User: An exposed arginine sits in a loop beside a leucine-rich helix of the flagellar protein FlgN, from a candidate division Zixibacteria bacterium. How does this minibinder meet that site?

Target: MKLSPEIIRNLSEEQIQLLLELGELAKRESDLTEAIEINRRQADKVGLGRDREKVKYLIDDPELEYLLSVNKIREKEQVRDKIKSVLQSLISAGLGNLDIVERQAGNYGLKNWNK

Starting binder: SPSEYYRELRDDFSEEELRAIRRRLEASGGALLERVLARAESEEEREFSREAYRAFLEMVYEEQ

Here is the predicted structure of the unmutated complex.
Amino acid sequence: MKLSPEIIRNLSEEQIQLLLELGELAKRESDLTEAIEINRRQADKVGLGRDREKVKYLIDDPELEYLLSVNKIREKEQVRDKIKSVLQSLISAGLGNLDIVERQAGNYGLKNWNK
Amino acid sequence: SPSEYYRELRDDFSEEELRAIRRRLEASGGALLERVLARAESEEEREFSREAYRAFLEMVYEEQ
């Protein structure tokens, strides 16, 4: 209910390391998202809208793969998977009651994490 | 965003909890940073990890 001095969380080094890793991954995902958006705008300027029919004919062109961010999208998916894993570790380590952990768990769809 | 992440994280802790985290970091010395850097597979990743570590320290030690 109310109270208490005994609620002071004395984090272990492992818990601190997990929080550092989550912050690092969040920054990496943010950077990848920005880079993908920049490339999407450039692709739009040259008439390469995503999901257009001609994209399927251009898959083997490395400069178009770069402009369409194929590798960055794959890397972003890998970073999001690592974020899910770190969030699960934070919850298992007893930090699931942090507001940032709860919010991020919702953002990454972790309700089904423990199946 | 990364700065938003650290603001939200800091708001979850009381000042006494922040002081406890500071004591843990000081007792750890450079060992925590060394473990963070050991995950890196390139110099680019190591520099990224150093900046993240610096941002964490700024959150823990700064008044905003």
């Amino acid at each position: 209910m109310k109270l208490s001095p005994e609620i002071i969380r004395n984090l272990s080094e492992e818990q601190i390391q997990l929080l550092l890793e989550l912050g690092e991954l969040a920054k990496r995902e943010s950077d990848l998202t920005e880079a993908i958006e920049i490339n999407r705008r450039q692709a739009d300027k040259v008439g390469l809208g995503r999901d257009r029919e001609k994209v399927k004919y251009l898959i083997d062109d490395p400069e178009l793969e770069y402009l369409l961010s194929v590798n960055k999208i794959r890397e972003k998916e890998q970073v999001r998977d690592k974020i899910k894993s770190v969030l699960q570790s934070l919850i298992s380590a007893g930090l699931g009651n942090l507001d940032i952990v709860e919010r991020q768990a919702g953002n990454y769809g972790l309700k089904n994490w423990n199946k | 965003s990364p700065s938003e992440y650290y603001r939200e994280l800091r708001d979850d802790f009381s000042e006494e909890e922040l002081r406890a985290i500071r004591r843990r970091l000081e007792a750890s010395g450079g060992a925590l940073l060394e473990r963070v850097l050991a995950r890196a597979e390139s110099e680019e990743e190591r520099e990224f990890s150093r900046e993240a570590y610096r941002a964490f320290l700024e959150m823990v030690y700064e008044e905003q």

Model: All structures and binding outcomes here come from computation, not measurement. The binder's four helices cover the target's Ile16, Leu19, Leu20 and Ile100, while polar side chains reach its loop arginine, Arg9, and its Glu13 and Glu24. Each step is compared with the baseline, the best design so far.

User: What does D12P/Y53F do?

Model: It ranks far worse, with no reliable placement on the target. Binder Asp12, in helix 1, hydrogen-bonds to the backbone of target Asp99 and Ile100, while binder Tyr53, in helix 4, rests against target Leu20. Proline cannot make those bonds and may distort the helix, though either edit could be responsible.

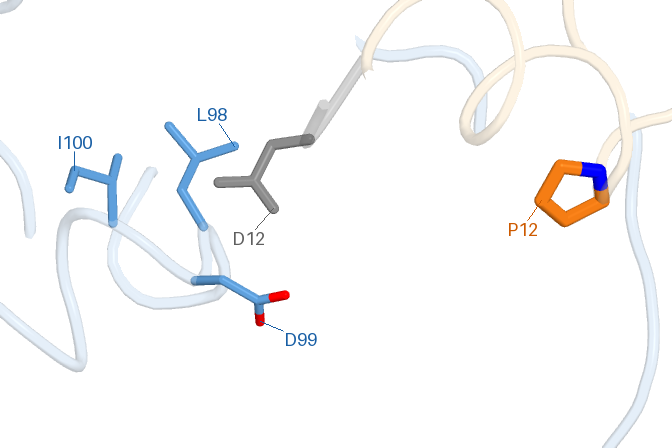
D12P overlaid on the baseline pose, with the old side chain gray, the new one orange, and target Leu98, Asp99 and Ile100 blue. In every panel, a dashed line is a polar contact in that particular model; a bond that most other predictions lack is treated as absent in the text.

User: And F48P/F56S, both in helix 4?

Model: Computed binding drops sharply, and the complex becomes uncertain. Binder Phe48 lies along target Glu24, Lys27 and Arg28, and binder Phe56 covers target Ile16 and Leu20. Losing both rings probably removes nonpolar contact, and proline may also disrupt the helix.

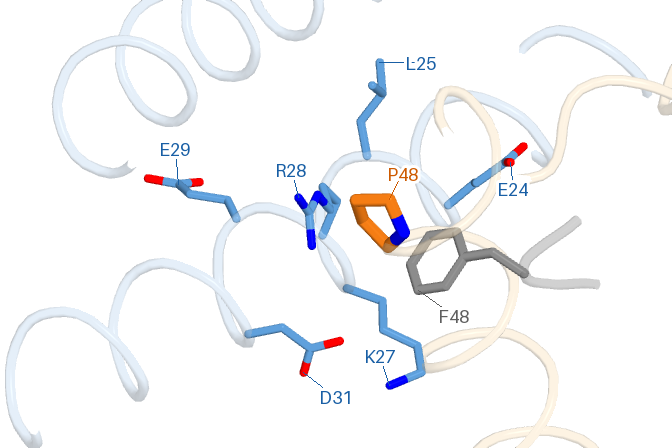
F48P overlaid on the baseline pose near target Glu24, Lys27 and Arg28.

User: How does Y5S/R35H fare?

Model: Predicted affinity is far lower, without a dependable bound structure. In helix 1, binder Tyr5 hydrogen-bonds to the target's Leu19 backbone and contacts its Leu22, Gly23 and Ile100. In helix 3, binder Arg35 forms a salt bridge with target Glu13. Both replacements are shorter and histidine is mostly neutral, so either interaction could suffer.

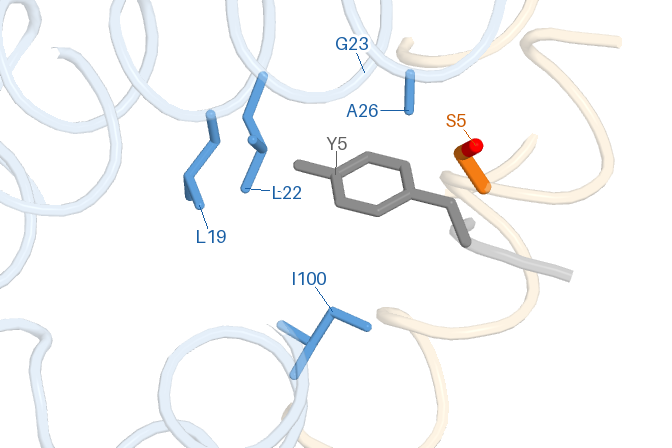
Y5S overlaid on the baseline pose near target Leu19, Leu22, Gly23 and Ile100.

User: What about S28K/S49N?

Model: This step ranks much worse and leaves the binder's position unresolved. Binder Ser28, in helix 2, only grazes target Glu13, and binder Ser49, in helix 4, hydrogen-bonds to target Glu24. Larger side chains may crowd either spot, despite lysine's complementary charge.

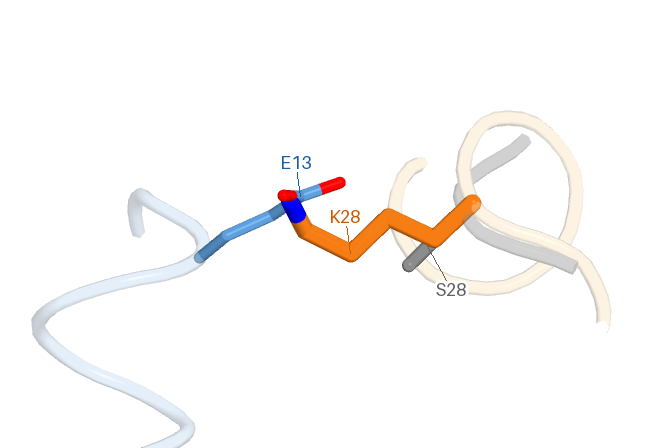
S28K overlaid on the baseline pose near target Glu13.

User: What happens with F13Y/M59F?

Model: It is expected to be a much weaker binder, with no clear docking arrangement. Binder Phe13, in a loop, nestles among target Arg9, Leu11 and Leu98, where an added hydroxyl may be costly to bury. Binder Met59, in helix 4, has no consistent target contact, but its edit could still contribute.

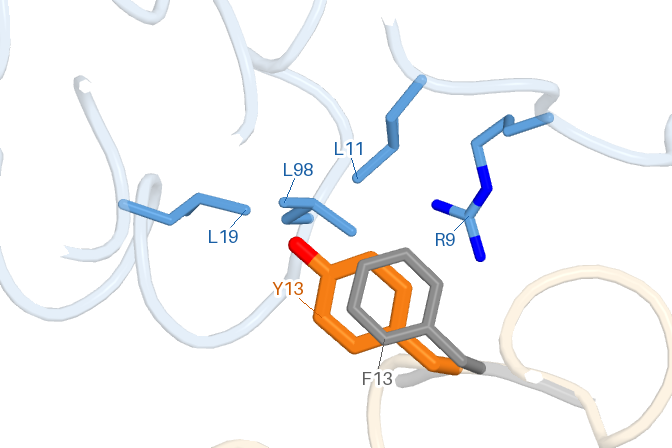
F13Y overlaid on the baseline pose near target Arg9, Leu11 and Leu98.

User: And E17A/Y53F?

Model: Computed binding goes far down, and the new contacts cannot be trusted. Binder Glu17, in helix 2, touches target Ile8 and holds target Arg9 through a salt bridge and a hydrogen bond to its backbone. Alanine lacks the carboxylate for either bond, a plausible cause, though Y53F is not tested separately.

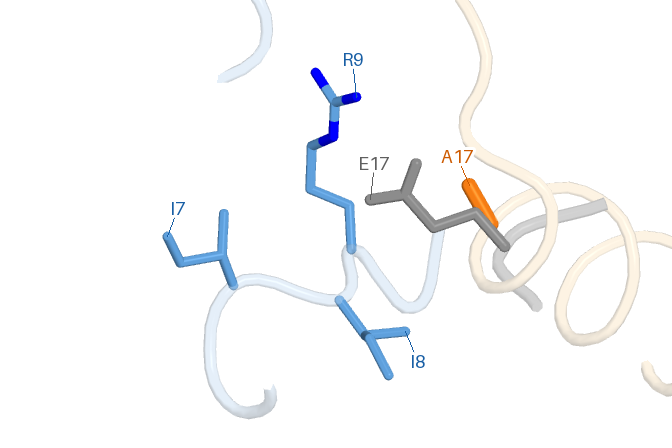
E17A overlaid on the baseline pose near target Ile8 and Arg9.

User: What does E8L do?

Model: It ranks better and becomes the baseline. Binder Glu8, in helix 1, lies against target Ile100 and forms a salt bridge with target Arg103. Leucine gives up the bridge but touches both residues, probably suiting the isoleucine and the arginine's hydrocarbon stem better. Elsewhere, binder Arg24 gains contact with target Ser12.

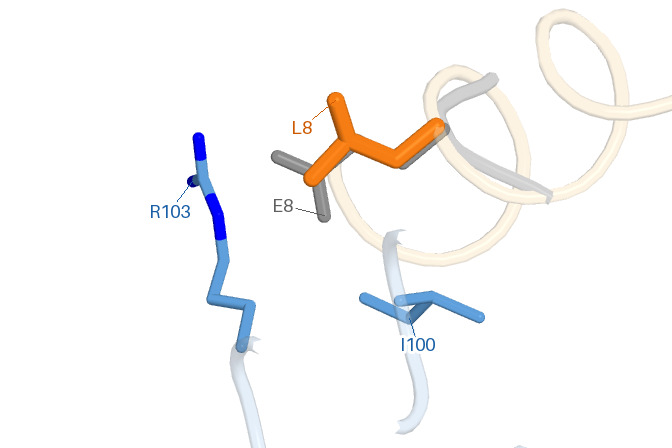
E8L beside target Ile100 and Arg103.

User: How about L25E/F48W?

Model: Predicted affinity is much lower, and no convincing complex emerges. Binder Leu25, in helix 2, brushes target Ile16, so glutamate would put charge near a nonpolar surface. Tryptophan may also be too bulky where binder Phe48 meets target Glu24, Lys27 and Arg28. The effects cannot be separated.

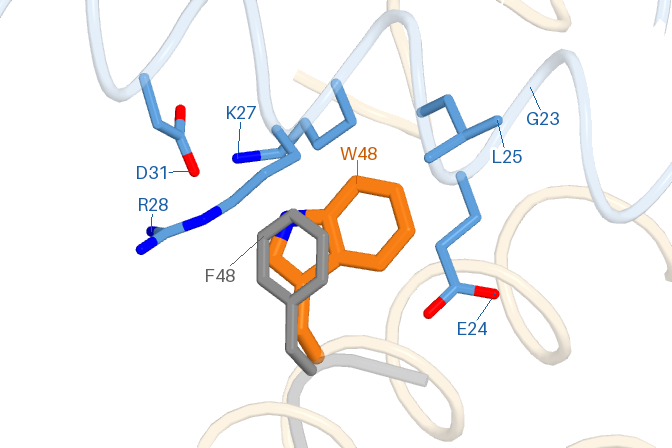
F48W overlaid on the baseline pose near target Glu24, Lys27, Arg28 and Asp31.

User: And Y53L?

Model: This edit alone ranks far worse, leaving the binding mode uncertain. Binder Tyr53 leans on target Leu20. Leucine is hydrophobic too, so the ring's shape or reach probably matters, either at the interface or within the binder's fold.

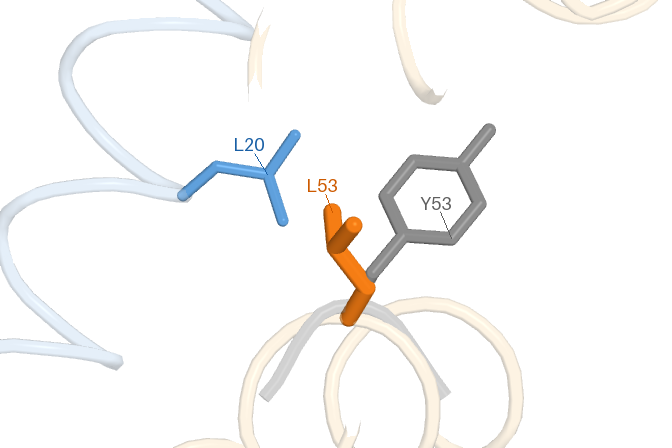
Y53L overlaid on the baseline pose near target Leu20.

User: What comes of R24I, in helix 2?

Model: Computed binding falls steeply, with no settled placement. Binder Arg24 hydrogen-bonds to the target's Leu11 backbone and runs along its Ser12, Glu13 and Ile16. Short, branched isoleucine offers neither that reach nor a side-chain donor, which likely explains the loss.

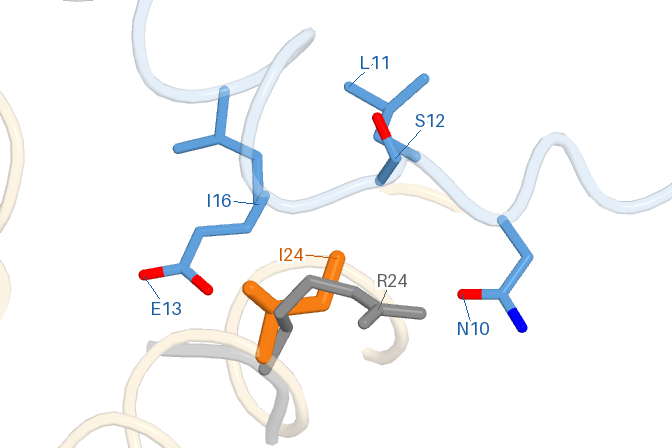
R24I overlaid on the baseline pose near target Leu11, Ser12, Glu13 and Ile16.

User: And V36A/A52G?

Model: The variant is expected to be a far weaker binder, and its position is unreliable. Binder Val36, in helix 3, lightly touches target Leu20, while binder Ala52, in helix 4, sits against target Glu24. Trimming them may leave gaps, and glycine tends to destabilize helices.

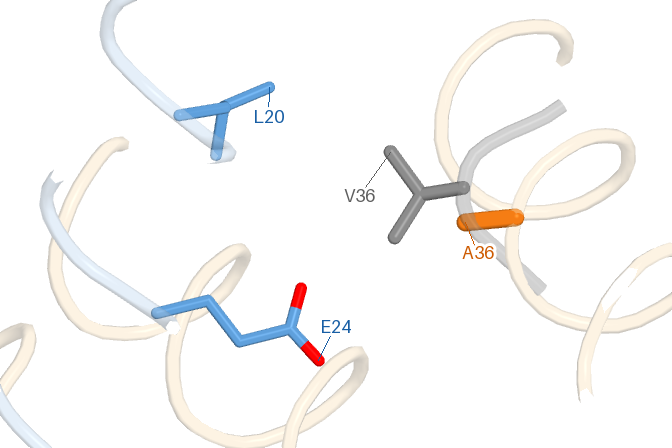
V36A overlaid on the baseline pose near target Leu20 and Glu24.

User: How does E16L/F48Y fare?

Model: Predicted affinity is higher, and both edits join E8L in the baseline. Binder Tyr48 keeps the ring's contacts with target Glu24, Lys27 and Arg28 and adds a hydrogen bond to target Asp31. In helix 2, binder Leu16 only skims target Ile8, which the glutamate contacts more fully. The new hydrogen bond is a plausible explanation, but neither edit is isolated.

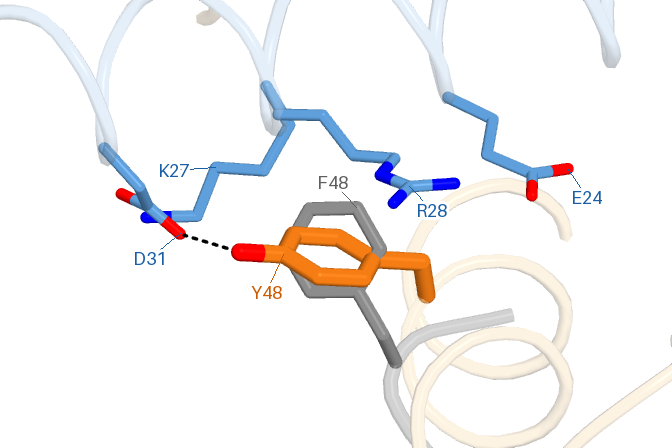
F48Y beside target Glu24, Lys27, Arg28 and Asp31.

User: What about Y5K/Y53F?

Model: It ranks far below the new baseline, with no trustworthy complex. Flexible, charged lysine seems a poor substitute for binder Tyr5 among target Leu19, Leu22 and Ile100. Binder Phe53 would keep a ring for target Leu20, but the cost of losing its hydroxyl remains unknown.

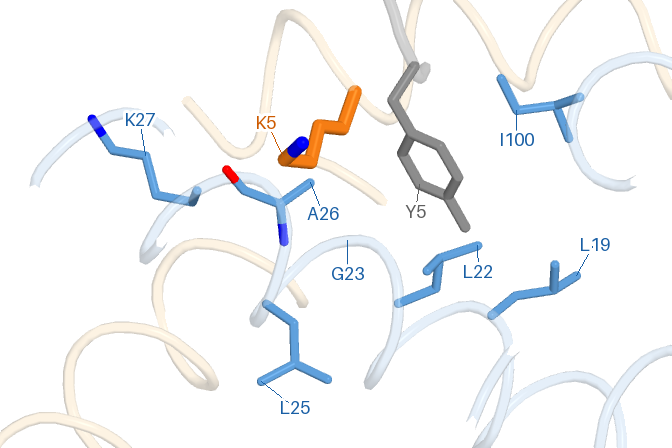
Y5K overlaid on the baseline pose near target Leu19, Leu22, Gly23 and Ile100.

User: And E17D?

Model: Predicted affinity is far lower, and the bound arrangement is unclear. Aspartate keeps the charge of binder Glu17 but is one carbon shorter. That suggests length is needed to engage both the side chain and backbone of target Arg9.

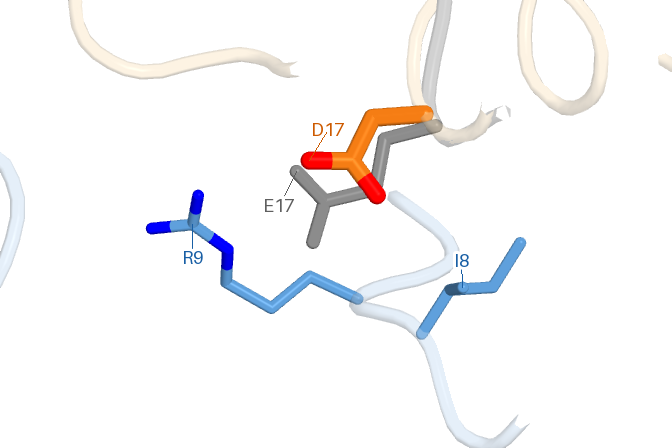
E17D overlaid on the baseline pose near target Ile8 and Arg9.

User: What does S14N do?

Model: This step ranks much worse, and the binder cannot be placed reliably. Binder Ser14 sits in a loop with no persistent target contact, so the contacts do not explain the result.

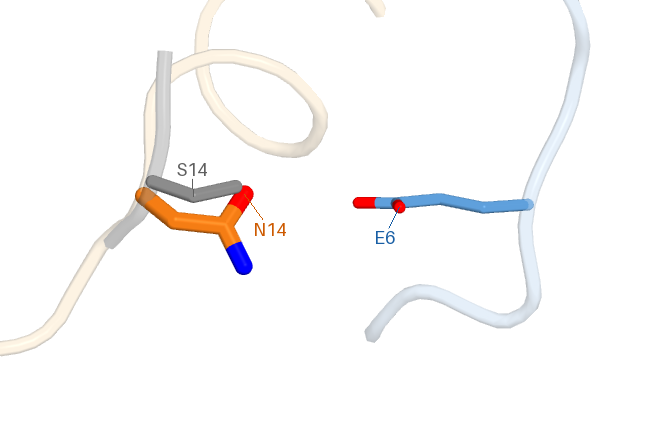
S14N overlaid on the baseline pose near target Glu6.

User: How about E17H/S49R?

Model: Computed binding goes down sharply, leaving the interface undefined. Histidine lacks the negative charge that binder Glu17 offers target Arg9. Arginine could in principle pair with target Glu24, but may not fit where binder Ser49 hydrogen-bonds to it. Either edit could account for the drop.

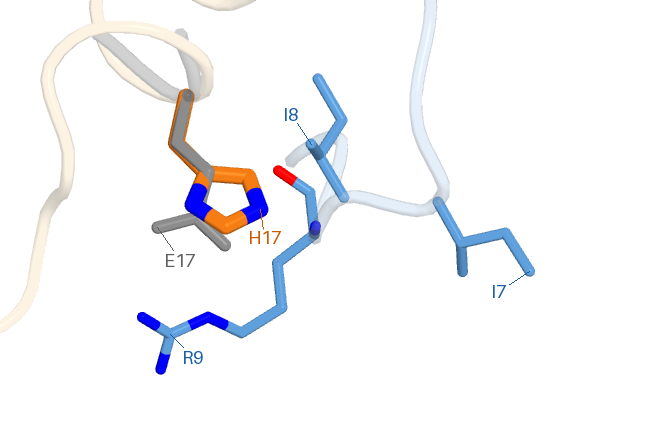
E17H overlaid on the baseline pose near target Ile8 and Arg9.

User: And Y5K/S28R?

Model: A much weaker binder is expected, with no credible docked structure. Replacing binder Tyr5 removes the ring against target Leu22 and Ile100 and the hydroxyl bonded to target Leu19, a likely cost. Arginine may add crowding where binder Ser28 grazes target Glu13.

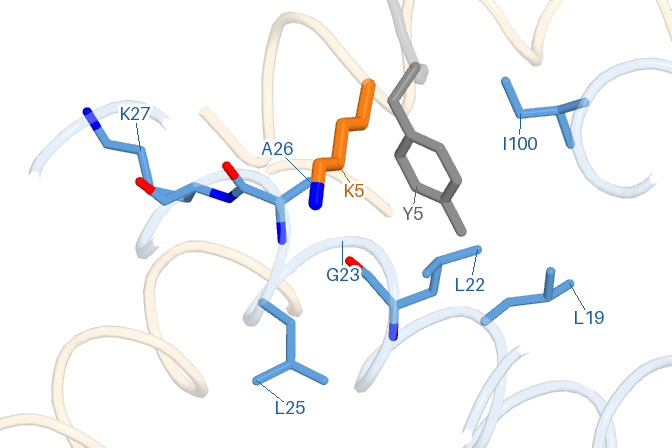
Y5K overlaid on the baseline pose near target Leu19, Leu22 and Ile100.

User: Which design is best overall?

Model: The one carrying E8L/E16L/F48Y, which ranks far better than the start. Its interface is predicted with confidence and also includes a salt bridge from binder Glu45 to target Arg28.

Final binder: SPSEYYRLLRDDFSELELRAIRRRLEASGGALLERVLARAESEEEREYSREAYRAFLEMVYEEQ

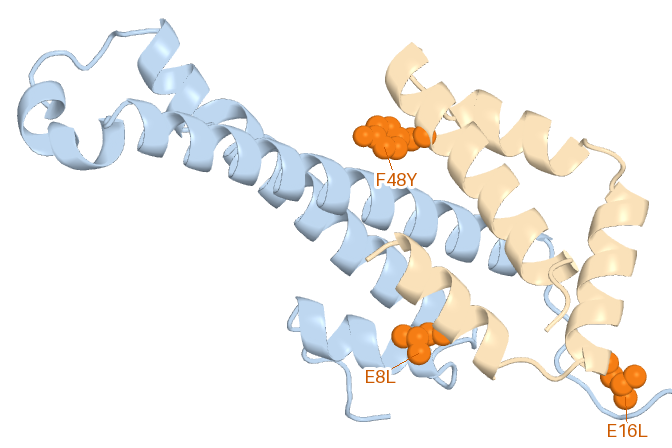
The whole final complex, with the target pale blue, the binder pale orange and the E8L/E16L/F48Y side chains as orange spheres.

User: What does this target want from a binder?

Model: The predictions favor nonpolar cover bordered by polar side chains of the proper length. Single edits give the clearest evidence: binder Leu8 against target Ile100 and Arg103, aromatic binder Tyr53 on target Leu20, the long carboxylate of binder Glu17 at target Arg9, and binder Arg24 donating a hydrogen bond to the target's Leu11 backbone.

Paired edits suggest, less firmly, keeping the binder's rings at Tyr5, Phe13 and Phe56, its Tyr48 reaching target Asp31, its Asp12 at the target's Asp99 backbone, and its small Ser49 and Ala52 beside target Glu24.

The predictions disfavor shortening the polar anchors, replacing interface rings with small or charged side chains, and swapping binder Ser14 for asparagine. Proline or glycine in the contacting helices also looks risky, although each appears only alongside another edit.